# Shaping a minibinder against a Streptomyces zinc-finger protein

A tryptophan, with its broad indole ring, sits beside a cysteine in a loop of our target, a zinc-finger domain-containing protein from Streptomyces. The binder is a helical miniprotein of 93 residues.

Target: MAIEEEREAARRRAEERRPPPPDWLMERGIGAESPPVRVHQGWCDMAKGVRVKGISEDQARRALYGHVEACPFCNPDTALRVIPE

Starting binder: DMIELMIEAVEELEKARPKTEEEARRLGEEIIERLAKEKGLEKALKSYLWVFGYMVRRVEREYGKDLSAEELIKALKKMFERNARKRRRRRNS

Modelled complex:
Amino acid sequence: MAIEEEREAARRRAEERRPPPPDWLMERGIGAESPPVRVHQGWCDMAKGVRVKGISEDQARRALYGHVEACPFCNPDTALRVIPE
Amino acid sequence: DMIELMIEAVEELEKARPKTEEEARRLGEEIIERLAKEKGLEKALKSYLWVFGYMVRRVEREYGKDLSAEELIKALKKMFERNARKRRRRRNS
Repeated sequence: MAIEEEREAARRRAEERRPPPPDWLMERGIGAESPPVRVHQGWCDMAKGVRVKGISEDQARRALYGHVEACPFCNPDTALRVIPE
Repeated sequence: DMIELMIEAVEELEKARPKTEEEARRLGEEIIERLAKEKGLEKALKSYLWVFGYMVRRVEREYGKDLSAEELIKALKKMFERNARKRRRRRNS
């Protein structure tokens, strides 16, 4: 009984230490230059199966402000209230 | 909203009971176009069709040959509903 409680506590500590899924993703193109292609929210299924890297909120804002395309499925620009010019 | 429009379109597609995968794809595109026009979202229509086509191709890769219209429609509905749940969790967390 005490051993099982300790095992559950260890599992919970491991889960709490696991980095959370990224809130924002940068999709990059193929090739050595790896150009930015599209920004996605972290839950976006359009980002599965393509090259993505987690980025911070500030990095996502900078990319969208710099005219990197906002994914039309998950609308990260709307979520961040970014109006690119 | 893109996800909500897609769910509505797939529900109409399901009721229409297309006979083949190709008929389902074609009719789905027609429904999306109509819904976008009705909702005043014509500027985004190209994006809606791109997302729909992307999800169709993804289902085709998973199921391979012999994908039925019913299987395609169910898979599309599941995908869009799953993404709606993920979006709600993000906003509520």

All structures and outcomes here are computed, and none is verified by experiment. Every mutation is in the binder, and each design is compared with the best so far, called the reference. The first reference is the starting binder, which has no reliable bound pose.

## 1. Serine in place of Arg90

If serine is introduced in place of Arg90, predicted binding stays about the same. This helix 4 serine hydrogen-bonds to the target's Trp43, but that apparently adds too little, and the mutation is not kept.

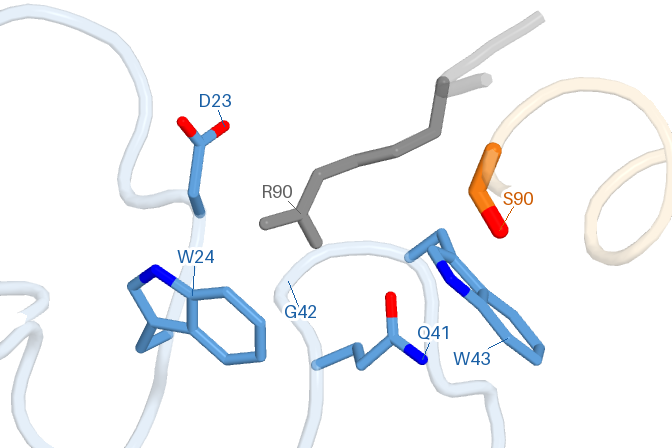
Serine in place of Arg90 near the target's Trp43, with the old side chain gray, the new one orange and target residues blue. Throughout, dashed lines are the polar contacts of just the one model drawn; the text counts only contacts that most of the models share.

## 2. Arginine in place of Lys78

With arginine in place of Lys78, the result is predicted parity with the reference. The exchange preserves a positive charge on helix 4 and leaves the pose unresolved. Lys78 stays.

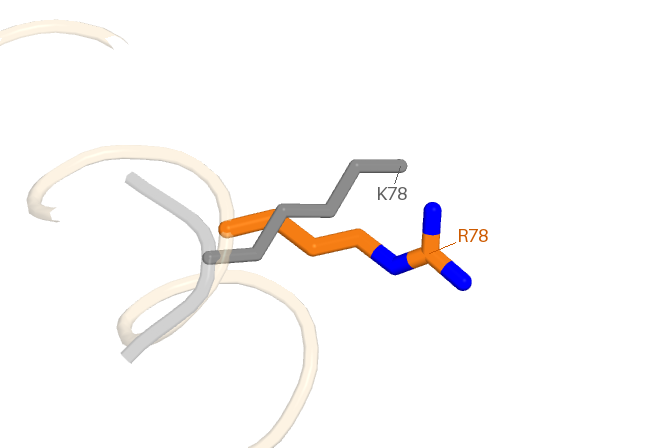
Arginine in place of Lys78, with no target residue near enough to draw.

## 3. Methionine in place of Tyr48, serine in place of Asn83, lysine in place of Arg87

After these three mutations, predicted binding improves. A pose emerges in which helix 4 meets the target: Ser83 hydrogen-bonds to its Asp45 and touches its Phe73, while Lys87 lies against its Trp43. The binder's Met48, on helix 3, makes no consistent contact. We cannot divide the credit, and all three enter the reference.

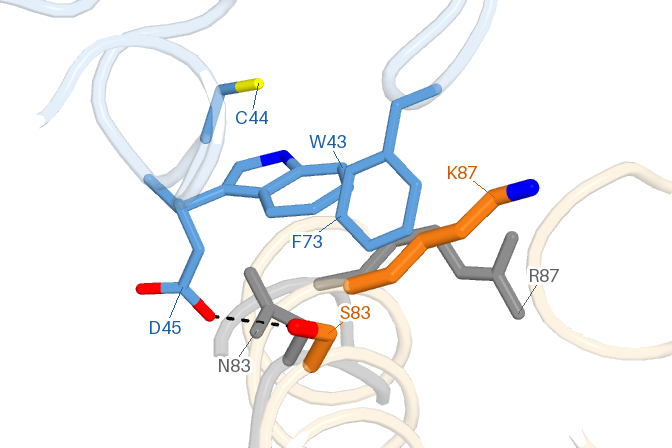
Serine in place of Asn83 and lysine in place of Arg87, with the target's Trp43, Asp45 and Phe73.

## 4. Histidine in place of Tyr54

With histidine in place of Tyr54, the modelled complex is more stable. The tyrosine, on helix 3, rests on the target's Met46 and hydrogen-bonds to the backbone of its Lys48. Histidine retains these contacts and also bonds to the Met46 backbone, probably because the smaller ring puts its nitrogens within reach. His54 is carried forward.

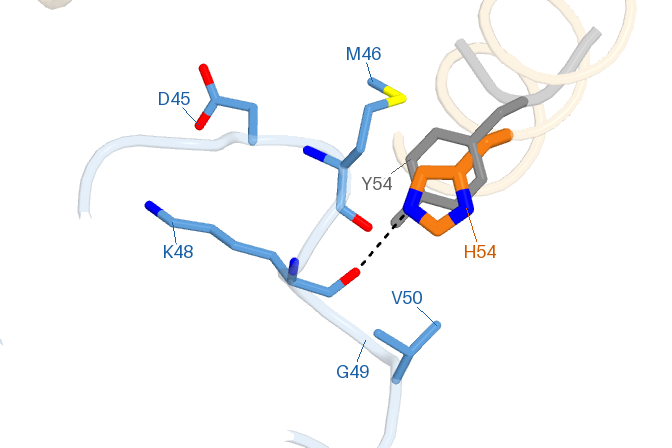
Histidine in place of Tyr54, beside the target's Met46 and Lys48.

## 5. Arginine in place of Met2, glutamine in place of Arg58

The design with arginine in place of Met2 and glutamine in place of Arg58 is predicted to perform far worse than the reference. Met2, on helix 1, covers the target's Pro72 and Phe73, a nonpolar patch ill suited to a charge. Arg58, on helix 3, forms a salt bridge and a backbone hydrogen bond with the target's Asp45, though it also lies against the like-charged Lys48. Either mutation could explain why the pose dissolves, and neither is kept.

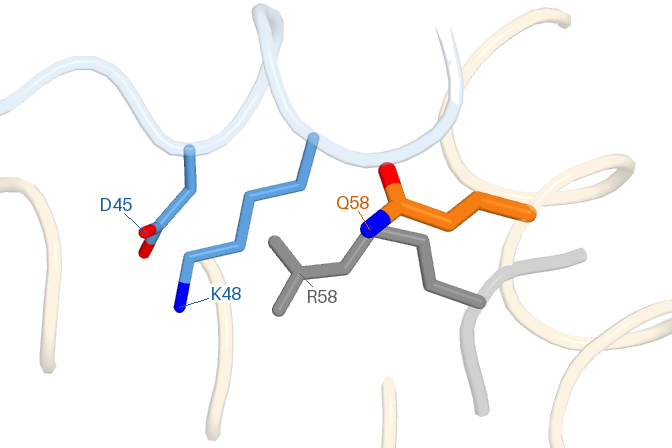
Glutamine in place of Arg58, with the target's Asp45 and Lys48.

## 6. Arginine in place of Ser83

If arginine is introduced in place of Ser83, predicted binding is severely impaired. Serine fits against the target's Asp45 and Phe73, whereas arginine leaves no dependable pose. The nearby acid might seem inviting, but the long, charged side chain probably lacks room. The reference stands.

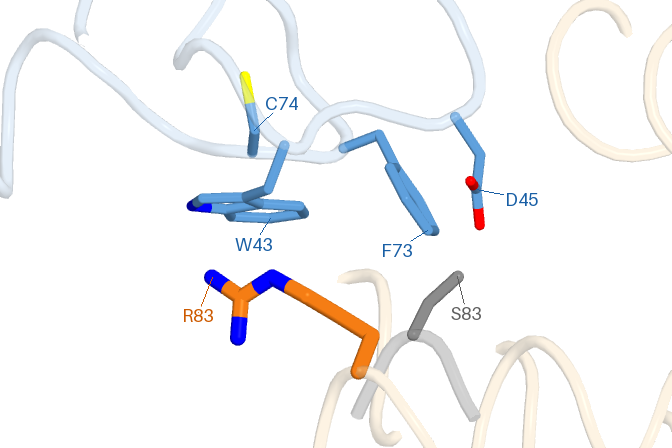
Arginine in place of Ser83, among the target's Trp43, Asp45 and Phe73.

## 7. Glutamine in place of Ser83, isoleucine in place of Lys86

With glutamine in place of Ser83 and isoleucine in place of Lys86, the result is a predicted gain. Gln83 hydrogen-bonds to the backbone of the target's Trp43 and Asp45, packing against both and against Phe73. Ile86 keeps the lysine's contact with Trp43, giving up a salt bridge to Asp45 but escaping the target's like-charged Lys48. The binder's Trp50 also reaches the target's Cys71. Both helix 4 mutations are kept, their separate contributions unknown.

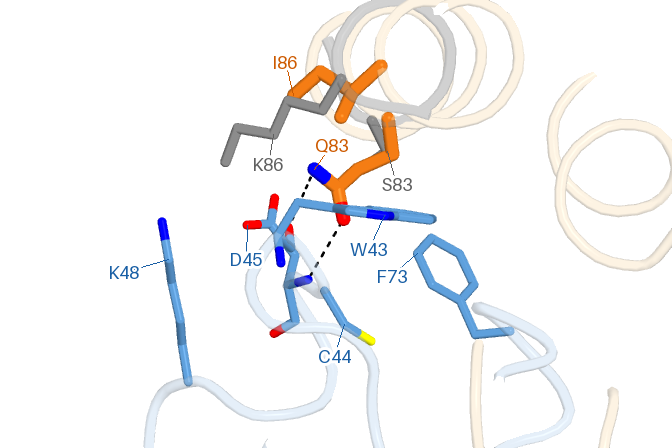
Glutamine in place of Ser83 and isoleucine in place of Lys86, with the target's Trp43, Asp45, Lys48 and Phe73.

## 8. Proline in place of Ile3

With proline in place of Ile3, predicted binding improves. Isoleucine touches the target's Trp43 and Phe73, while proline, usually tolerated in a helix's first turn, touches only Phe73. The binder's Trp50 loses the target's Cys71, but Lys87 gains a hydrogen bond to the Phe73 backbone and a contact with Cys74. The benefit may therefore come from a small resettling of the interface. Pro3 joins the reference.

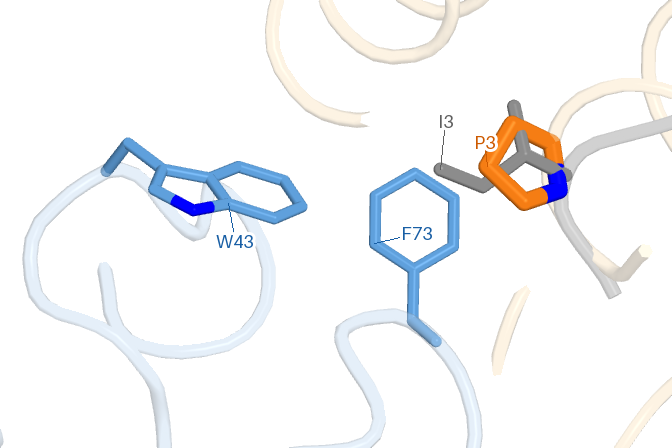
Proline in place of Ile3, with the target's Trp43 and Phe73.

## 9. Asparagine in place of Phe80

With asparagine in place of Phe80, the modelled complex is far less stable. Phe80, on helix 4, packs against the target's Phe73. A small polar amide presumably cannot replace that hydrophobic contact, and the pose becomes uncertain. Phe80 stays.

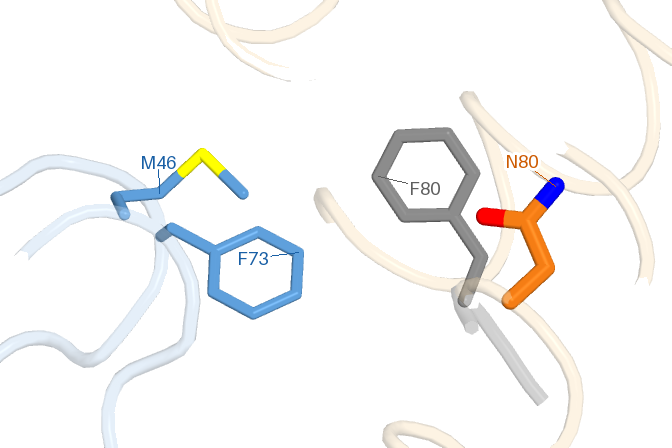
Asparagine in place of Phe80, near the target's Met46 and Phe73.

## 10. Arginine in place of Lys87

The design with arginine in place of Lys87 is predicted to perform far worse. Lysine lies along the target's Trp43 and Cys74 and hydrogen-bonds to its Asn75 and Phe73 backbone. Arginine gives no reliable pose despite having the same charge, which suggests that its broad, flat tip does not fit. Lysine is retained.

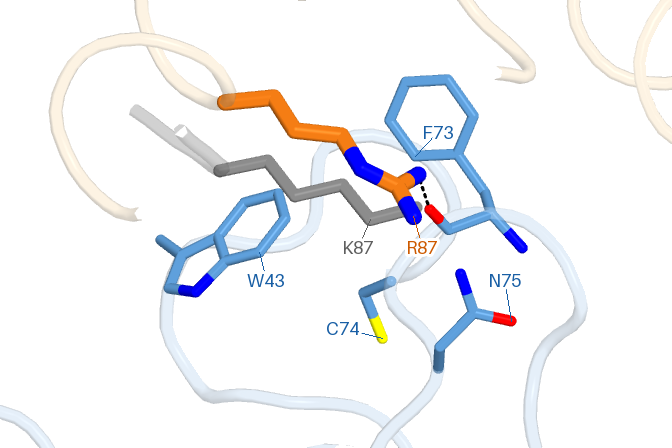
Arginine in place of Lys87, with the target's Trp43, Phe73, Cys74 and Asn75.

## 11. Lysine in place of Phe80, asparagine in place of Gln83

If lysine is introduced in place of Phe80 and asparagine in place of Gln83, predicted binding falls sharply. No clear pose remains. The shorter amide may miss the backbone of the target's Trp43 and Asp45, but losing the binder's ring beside the target's Phe73 could suffice, as design 9 suggests. Both mutations are dropped.

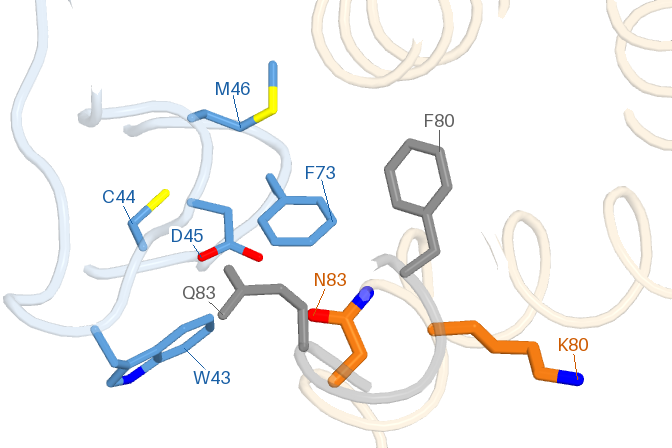
Lysine in place of Phe80 and asparagine in place of Gln83, with the target's Trp43, Asp45 and Phe73.

## 12. Leucine in place of Arg58, lysine in place of Met79

With leucine in place of Arg58 and lysine in place of Met79, the result is a predicted gain. By now Arg58 has lost its salt bridge and only rests against the target's Lys48. Leucine keeps that contact without the positive charge. On helix 4, Met79 has no consistent partner, while Lys79 just grazes the target's Asp45. Better charge matching is a plausible explanation, and the pair is carried forward.

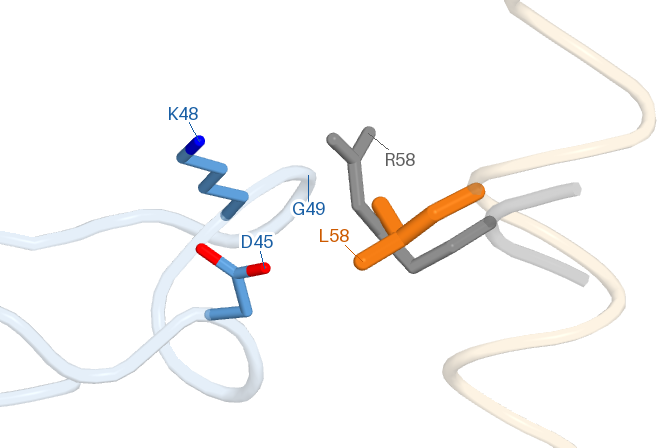
Leucine in place of Arg58, near the target's Asp45, Lys48 and Gly49.

## 13. Glutamate in place of Arg61

With glutamate in place of Arg61, predicted binding is greatly reduced. The arginine, on helix 3, only brushes the target's Gly49, yet reversing its charge leaves no trustworthy pose. The contacts do not explain this. Arg61 stays.

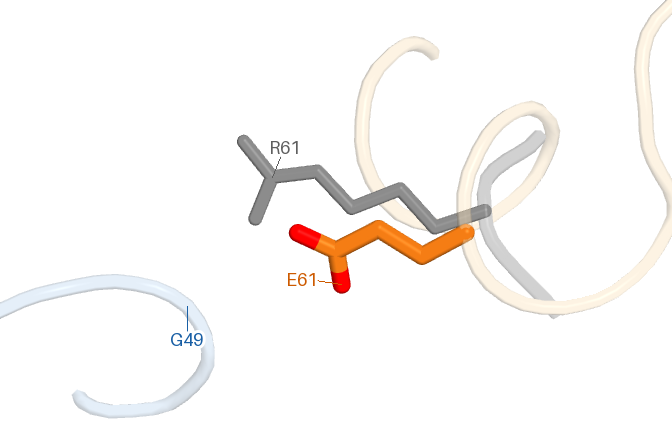
Glutamate in place of Arg61, laid onto the earlier design's pose near the target's Gly49.

## 14. Leucine in place of Lys87

With leucine in place of Lys87, the modelled complex is much less stable. Leucine still touches the target's Trp43 but loses Cys74 and the hydrogen bonds to Phe73 and Asn75. Together with design 10, this suggests a need for both a slender chain and a compact hydrogen-bond donor. The reference keeps lysine.

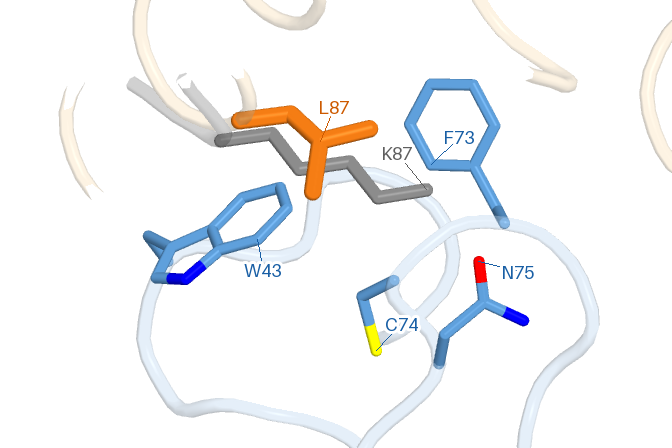
Leucine in place of Lys87, with the target's Trp43, Phe73, Cys74 and Asn75.

## 15. Aspartate in place of Phe80, methionine in place of Ile86

The design with aspartate in place of Phe80 and methionine in place of Ile86 is predicted to perform far worse. The original residues pack against the target's Phe73 and Trp43, respectively, and without them the pose is undefined. Another polar replacement for Phe80 could account for this, so we learn little about methionine. Neither is kept.

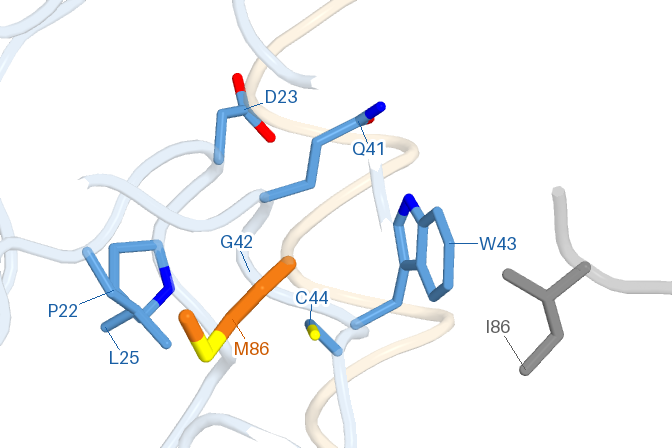
Methionine in place of Ile86, laid onto the earlier design's pose near the target's Trp43.

## 16. Tryptophan in place of Val51

If tryptophan is introduced in place of Val51, predicted binding is strongly impaired. Valine, on helix 3, sits against the target's Met46 and Phe73. Tryptophan also reaches its Arg38, His40, Cys71 and Pro72, and the binder's Met6, His54 and Gln83 gain contacts. However, the binder's Trp50 loses the target's Arg38 and Met46, and Ser47 loses Pro72. The large ring seems to displace well-placed neighbours, and Val51 stays.

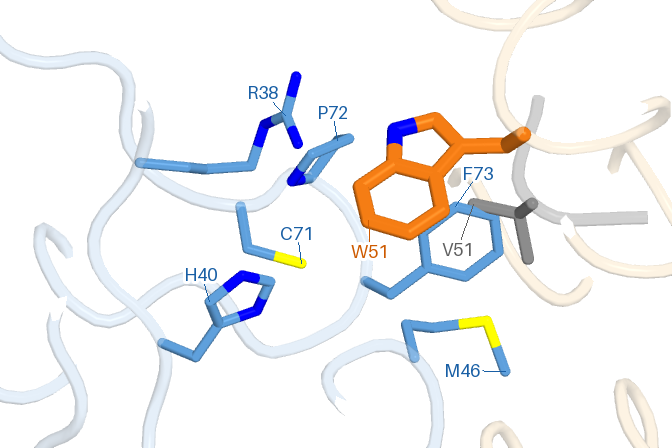
Tryptophan in place of Val51, among the target's Arg38, His40, Met46, Cys71, Pro72 and Phe73.

## What this target wants

The best binder is design 12, which has a confidently modelled interface and is predicted to bind far better than the start.

Final binder: DMPELMIEAVEELEKARPKTEEEARRLGEEIIERLAKEKGLEKALKSMLWVFGHMVRLVEREYGKDLSAEELIKALKKKFERQARIKRRRRNS

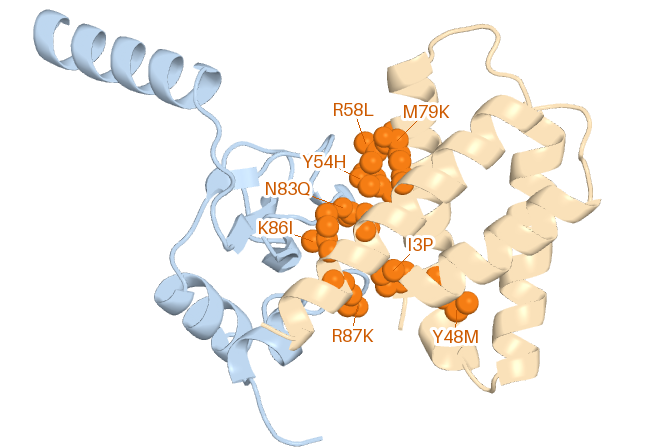
The final complex, with the target pale blue, the binder pale orange and side chains that differ from the start as orange spheres.

The predictions favor nonpolar cover for the target's Met46, Pro72 and Phe73. The binder supplies it through Met2, Pro3, Trp50, Val51, Met55 and Phe80, with a small side chain preferred at position 51 and an aromatic ring at 80. Ile86, Lys87 and Arg90 lie against the target's Trp43.

They also favor polar groups sized to reach the target's backbone: histidine at binder position 54, glutamine at 83 and lysine at 87. Uncharged residues at 58 and 86 appear to suit the surroundings of the target's Lys48, although each arrives with another mutation.

The predictions argue against polar or charged residues at binder position 80, arginine at 83 or 87, leucine at 87, glutamate at 61, and a bulky ring at 51.